# Shaping a nanobody against a family 2 glycosyltransferase

The target is a glycosyltransferase family 2 protein from *Glutamicibacter arilaitensis*.

Target sequence: MRKAVKSTMTLIPGRISVVIPAYNQEAYICDALSSLVRQKLGRWELEVLVVDDASDDQTAALVRSYQDQLPGLKLISLTENAGVSAARNAGLEQATGEYFTFLDPDDWYSPSTWKRWPNP

Starting nanobody, numbered sequentially: QVQLQESGGGLVQAGGSLRLSCAKSGRTLYTYPMGWFRQAPGKEREFVAAIQWDDGSANYADSVKGRFTILRDKGMNTAYLQMNSLEPEDTAVYYCAAGLWLSSSARDYNFWGQGTQVTVSS

This is the structural model for those sequences.
């Protein structure tokens, strides 16, 4: 995970931005998002940015179903498949957290991933 | 850059109906969700409805739920607000908006139309 540096934005202390580039990940995206729902954050706040890279399966609908469980969840949709690097960049452009990380949609975190991080 | 143009406002009697349209122009990398907000004189701009462009999923303010329907036509690149059972309290300038994610907060929308007046007489 890296400290965010943006020349024209004020980043929010104590917020971690998790950027998830997703293309046709209906089989895995719920496990990834559920792992974030279960996080023990301590004093940290999550901003979860899913970038849907023009999926043609249920990926986007499944992401939307997590809105109530992840209040910081933002779904950004691309008009056509542009590849993982473009999806990551789109998410980073909108990230407001002091720190950011990527989570691939076929991966997940244990519940304790961020509870040992320094307080904001 | 995305440009938005509203139409369809006007004067209607209480209990009546109106349909607002918002044409979206410009080619973009993003599929923009679209929303409607309204502002009555002396009040803050408030959320009315928003729609996800890809699957048509919609959210509504409690005050309009059951009476208003947000729709989109992907081929015409246009969002609509069907307003039924109009009440005098619905009188406001209605604004179309587009943003990067679906939201009920006006600050999350990047592009705005000029607004169209809706007046509901008793």

All structures and binding changes described here are computed predictions, not laboratory measurements.

## CDR1 and CDR3 along the target strand

The starting nanobody serves as the reference until a candidate improves on it. The first candidate combines T31→S in CDR1 with W101→Q in CDR3 and is predicted to destabilize the complex greatly. In the reference, T31 packs against target S77 and shares a backbone hydrogen bond with it, while W101 covers target K74, I76 and Q94. Both substitutions remove nonpolar surface, but the candidate has no reliable pose to show which loss matters.

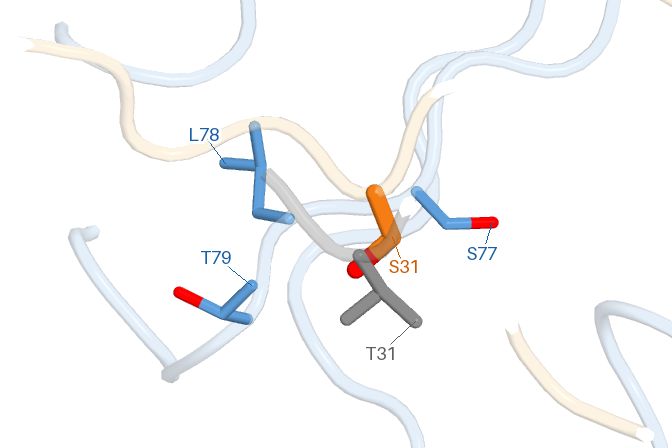
T31→S beside target S77, L78 and T79, with the old side chain gray, the new one orange and target residues blue. These views use one predicted model apiece and draw its polar contacts as dashes; the text follows the consensus of the predictions, so the two can differ.

Pairing Y30→F in CDR1 with W101→F is also predicted to destabilize the complex severely. Y30 normally rests on target I76, L78 and A90. Both positions remain aromatic, yet the binding mode becomes uncertain, suggesting that at least one needs more than a plain phenyl ring.

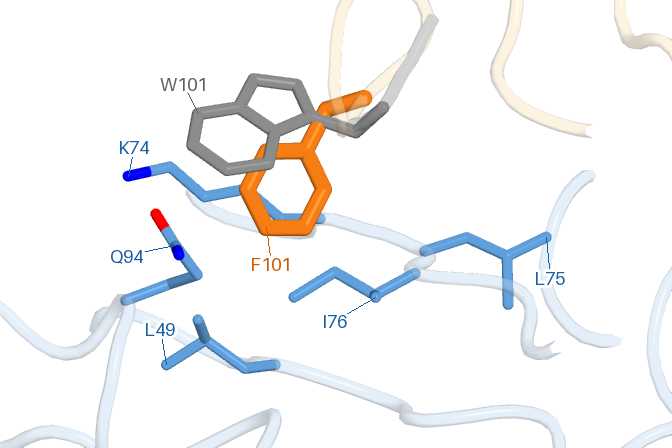
W101→F overlaid on the reference pose, near target K74, I76 and Q94.

## CDR2 at target R64, and the adjacent CDR1

The CDR2 substitutions Q52→Y and S57→Y are together predicted to stabilize the complex. Previously, Q52 lay against target R64 and S57 hydrogen-bonded to it. Now both tyrosines pack against that arginine, and Y52 also reaches target L75. Aromatic rings suit arginine's long chain and flat charged end, which may outweigh the lost hydrogen bond. This candidate becomes the reference.

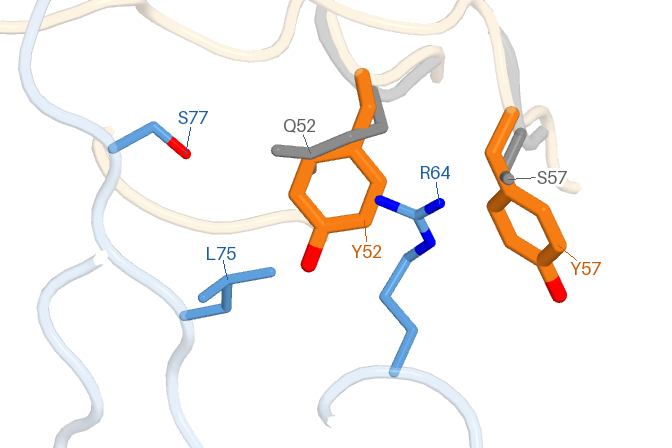
Q52→Y and S57→Y with target R64, L75 and S77.

Combining L29→R in CDR1 with D55→S in CDR2 leaves predicted stability about the same. Position 29 stops packing against target L78 but keeps its backbone hydrogen bonds to target T79. The salt bridge from D55 to target R64 gives way to a glancing contact, and T31 loses its packing against target S77. The contacts do not explain why these losses cost so little. Neither substitution is kept.

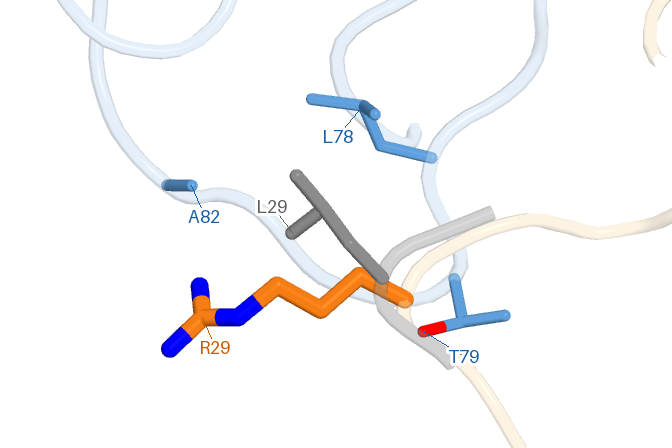
L29→R near target L78, T79 and A82.

T31→H with D55→W is predicted to destabilize the complex greatly. The model cannot place this candidate reliably. Since the preceding candidate tolerates losing the salt bridge to target R64, added bulk at one or both positions is a likelier cause.

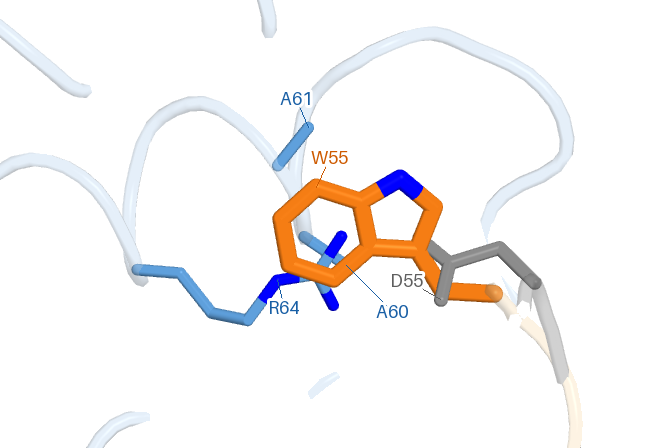
D55→W overlaid on the reference pose, beside target A60, A61 and R64.

For Y30→N with Y52→K, the prediction is again a large destabilization. The pair removes one ring from target I76, L78 and A90 and another from target R64 and L75. No dependable pose remains, and the two effects cannot be separated.

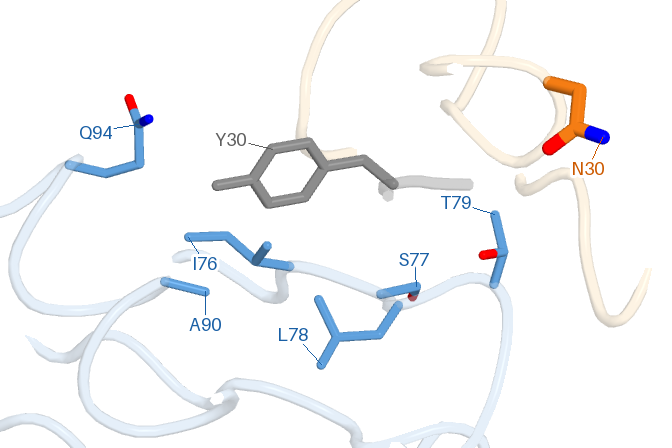
Y30→N overlaid on the reference pose, near target I76, L78 and A90.

Y52→R alone is predicted to destabilize the complex severely, which isolates position 52 as sensitive. The new contacts are uncertain, but arginine would replace a packing ring with a positive charge beside target R64, where repulsion is plausible.

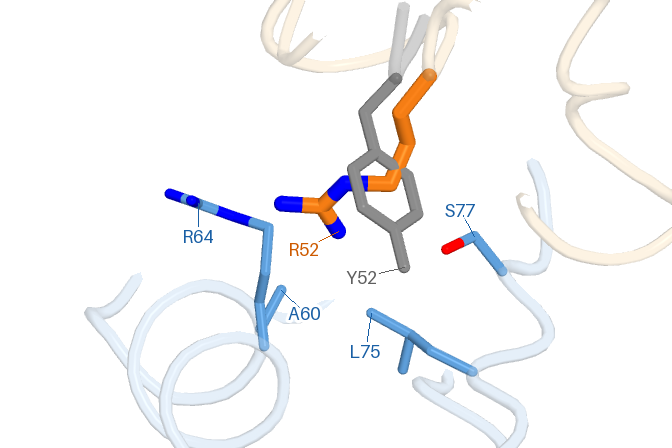
Y52→R among target A60, R64, L75 and S77.

Y52→K with Y57→G is likewise expected to destabilize the complex greatly. Both rings that meet target R64 disappear, and no clear pose emerges. Lysine may repeat the charge conflict, while glycine offers no side chain for packing.

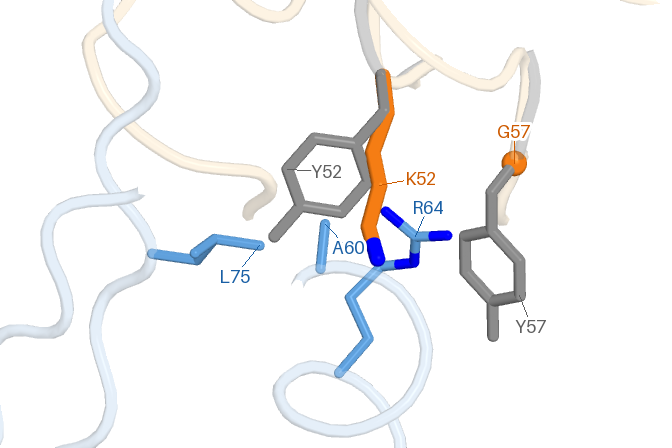
Y52→K and Y57→G overlaid on the reference pose, with target A60, R64 and L75.

## CDR1 against target I76 to T79

Made on the reference that carries Y52 and Y57, T31→D is predicted to destabilize the complex. Aspartate keeps the backbone hydrogen bond and packing with target S77, and even adds contact with target T79. More contact is therefore not always better: the cost of partly burying a carboxylate may exceed the gain.

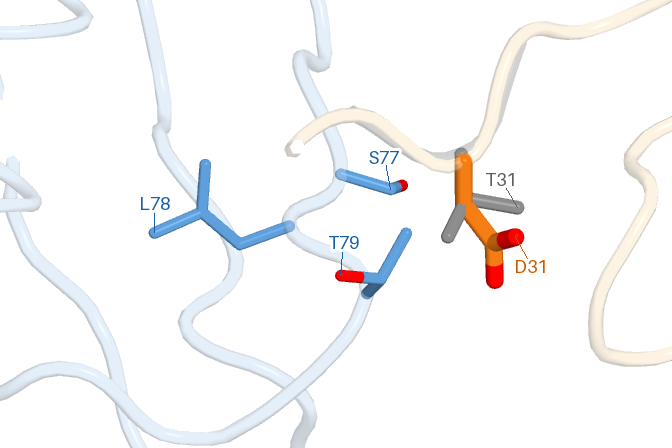
T31→D beside target S77, L78 and T79.

T28→L with Y30→D is predicted to destabilize the complex greatly, leaving its geometry uncertain. T28 only grazes target T79 in the reference, whereas Y30 covers the nonpolar patch of target I76, L78 and A90. A charge on that patch is a reasonable suspect, although the pair does not isolate it.

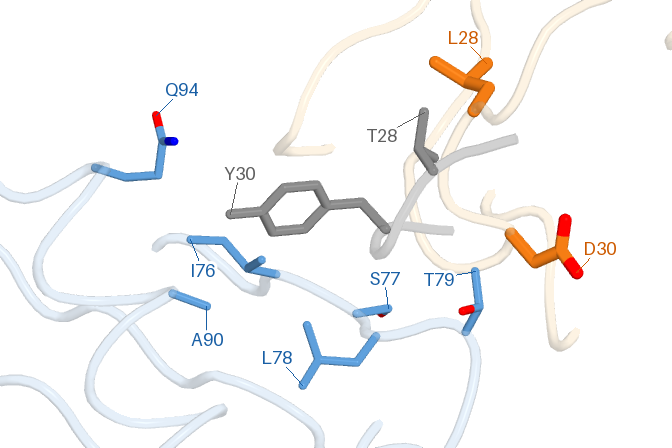
Y30→D and T28→L overlaid on the reference pose, near target I76, L78, T79 and A90.

On its own, Y30→T brings a large predicted destabilization. No trustworthy pose results, probably because threonine is too short to span the patch that tyrosine covers. This fits the other candidates altered at position 30, all of which fare poorly.

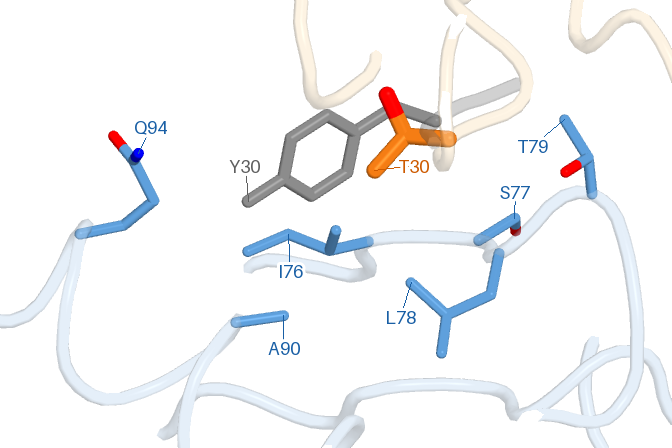
Y30→T facing target I76, L78 and A90.

L29→G is predicted to leave stability essentially unchanged. Its packing against target L78 disappears, as does that of T31 against target S77, but the backbone hydrogen bonds to target T79 survive. As with the R29 candidate, the leucine side chain appears dispensable. The reference retains L29.

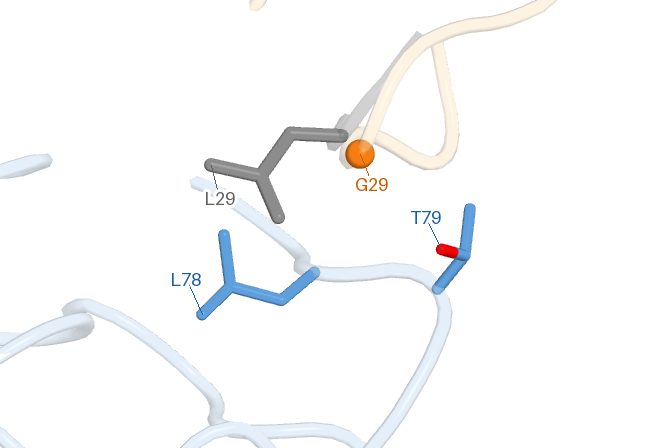
L29→G beside target L78 and T79.

## Packing across the three loops

Y57→E with W101→D is predicted to destabilize the complex severely. In the reference, Y57 lies against target R64 and W101 against target K74 and I76. Acids might seem natural partners for arginine and lysine, but the model finds no convincing pose. Opposite charge apparently cannot replace aromatic packing at one or both sites.

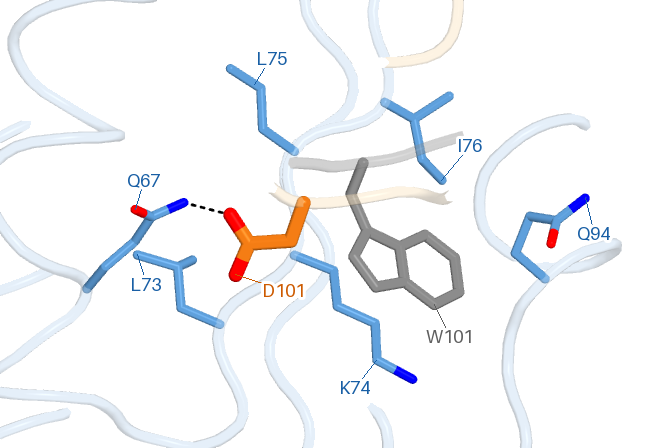
W101→D near target K74, I76 and Q94.

L29→F is predicted to stabilize the complex. Phenylalanine preserves the backbone hydrogen bonds to target T79 and the packing against target L78, and extends to target A82. Although removing leucine costs little, a broad ring may gain by covering surface that leucine, arginine and glycine miss. This candidate becomes the reference.

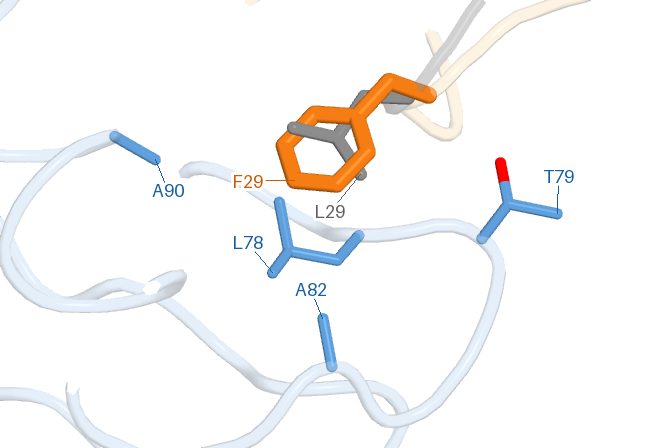
L29→F with target L78, T79, A82 and A90.

Together, D54→G in CDR2 and L100→F in CDR3 are predicted to stabilize the complex further. D54 only brushes target S77, and glycine makes no persistent contact. F100 packs against target Q94 as leucine did, while T31 gains packing against target T79. Removing a little-used charge, freeing the loop or broadening the surface at position 100 could each contribute. Both substitutions enter the reference.

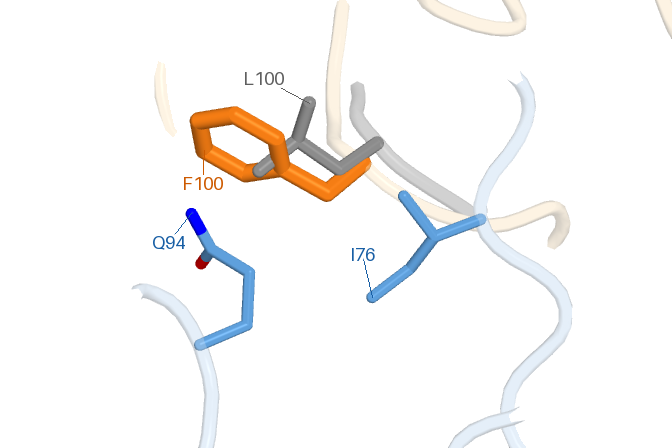
L100→F beside target I76 and Q94.

T31→N with Y52→R is predicted to destabilize the complex greatly. In this reference, T31 fits against target S77, L78 and T79, and both its backbone and side chain hydrogen-bond to S77. Y52 packs against target A60, L75 and S77 and also hydrogen-bonds to that serine. The candidate cannot be placed reliably, and because Y52→R is already damaging alone, it says little about asparagine at position 31.

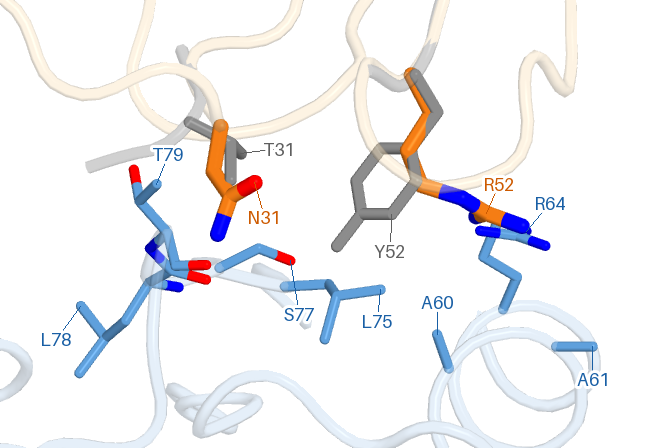
Y52→R and T31→N overlaid on the reference pose, with target A60, R64, L75, S77 and T79.

## The interface as a whole

The best design carries L29→F, Q52→Y, D54→G, S57→Y and L100→F. Its interface is modelled with confidence, and its complex is predicted to be far more stable than the starting one.

Final sequence: QVQLQESGGGLVQAGGSLRLSCAKSGRTFYTYPMGWFRQAPGKEREFVAAIYWGDGYANYADSVKGRFTILRDKGMNTAYLQMNSLEPEDTAVYYCAAGFWLSSSARDYNFWGQGTQVTVSS

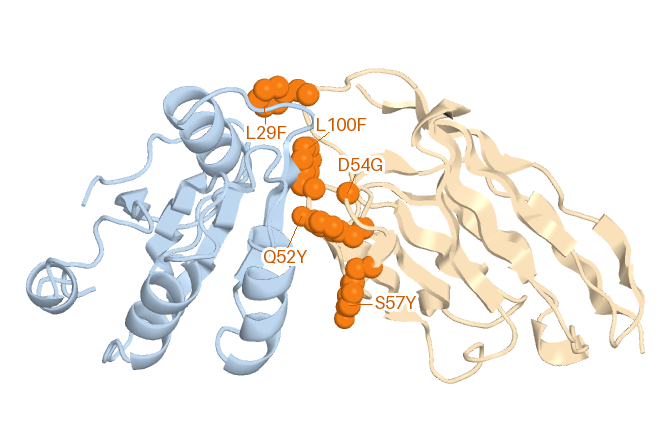
The final complex, with the target pale blue, the nanobody pale orange and side chains that differ from the start as orange spheres.

The predictions favor a binder whose CDR1 backbone hydrogen-bonds to target S77 and T79, with aromatic side chains packed around that pairing. In CDR1, they favor tyrosine at 30, which covers target I76, L78 and A90 and, in the final model, hydrogen-bonds to target E93. Small, neutral threonine suits position 31. Position 29 is tolerant, but does best with phenylalanine against target L78.

In CDR2, the favored arrangement places Y52 against target A60, L75 and S77, and Y57 against target R64. The salt bridge from D55 to that arginine appears less important. In CDR3, W101 covers target K74 and Q94, and F100 is favored in combination with G54.

The predictions argue against shrinking Y30, placing a positive charge at 52 or putting an acid at 31. Replacing W101 also looks risky, although it is only tested alongside other substitutions.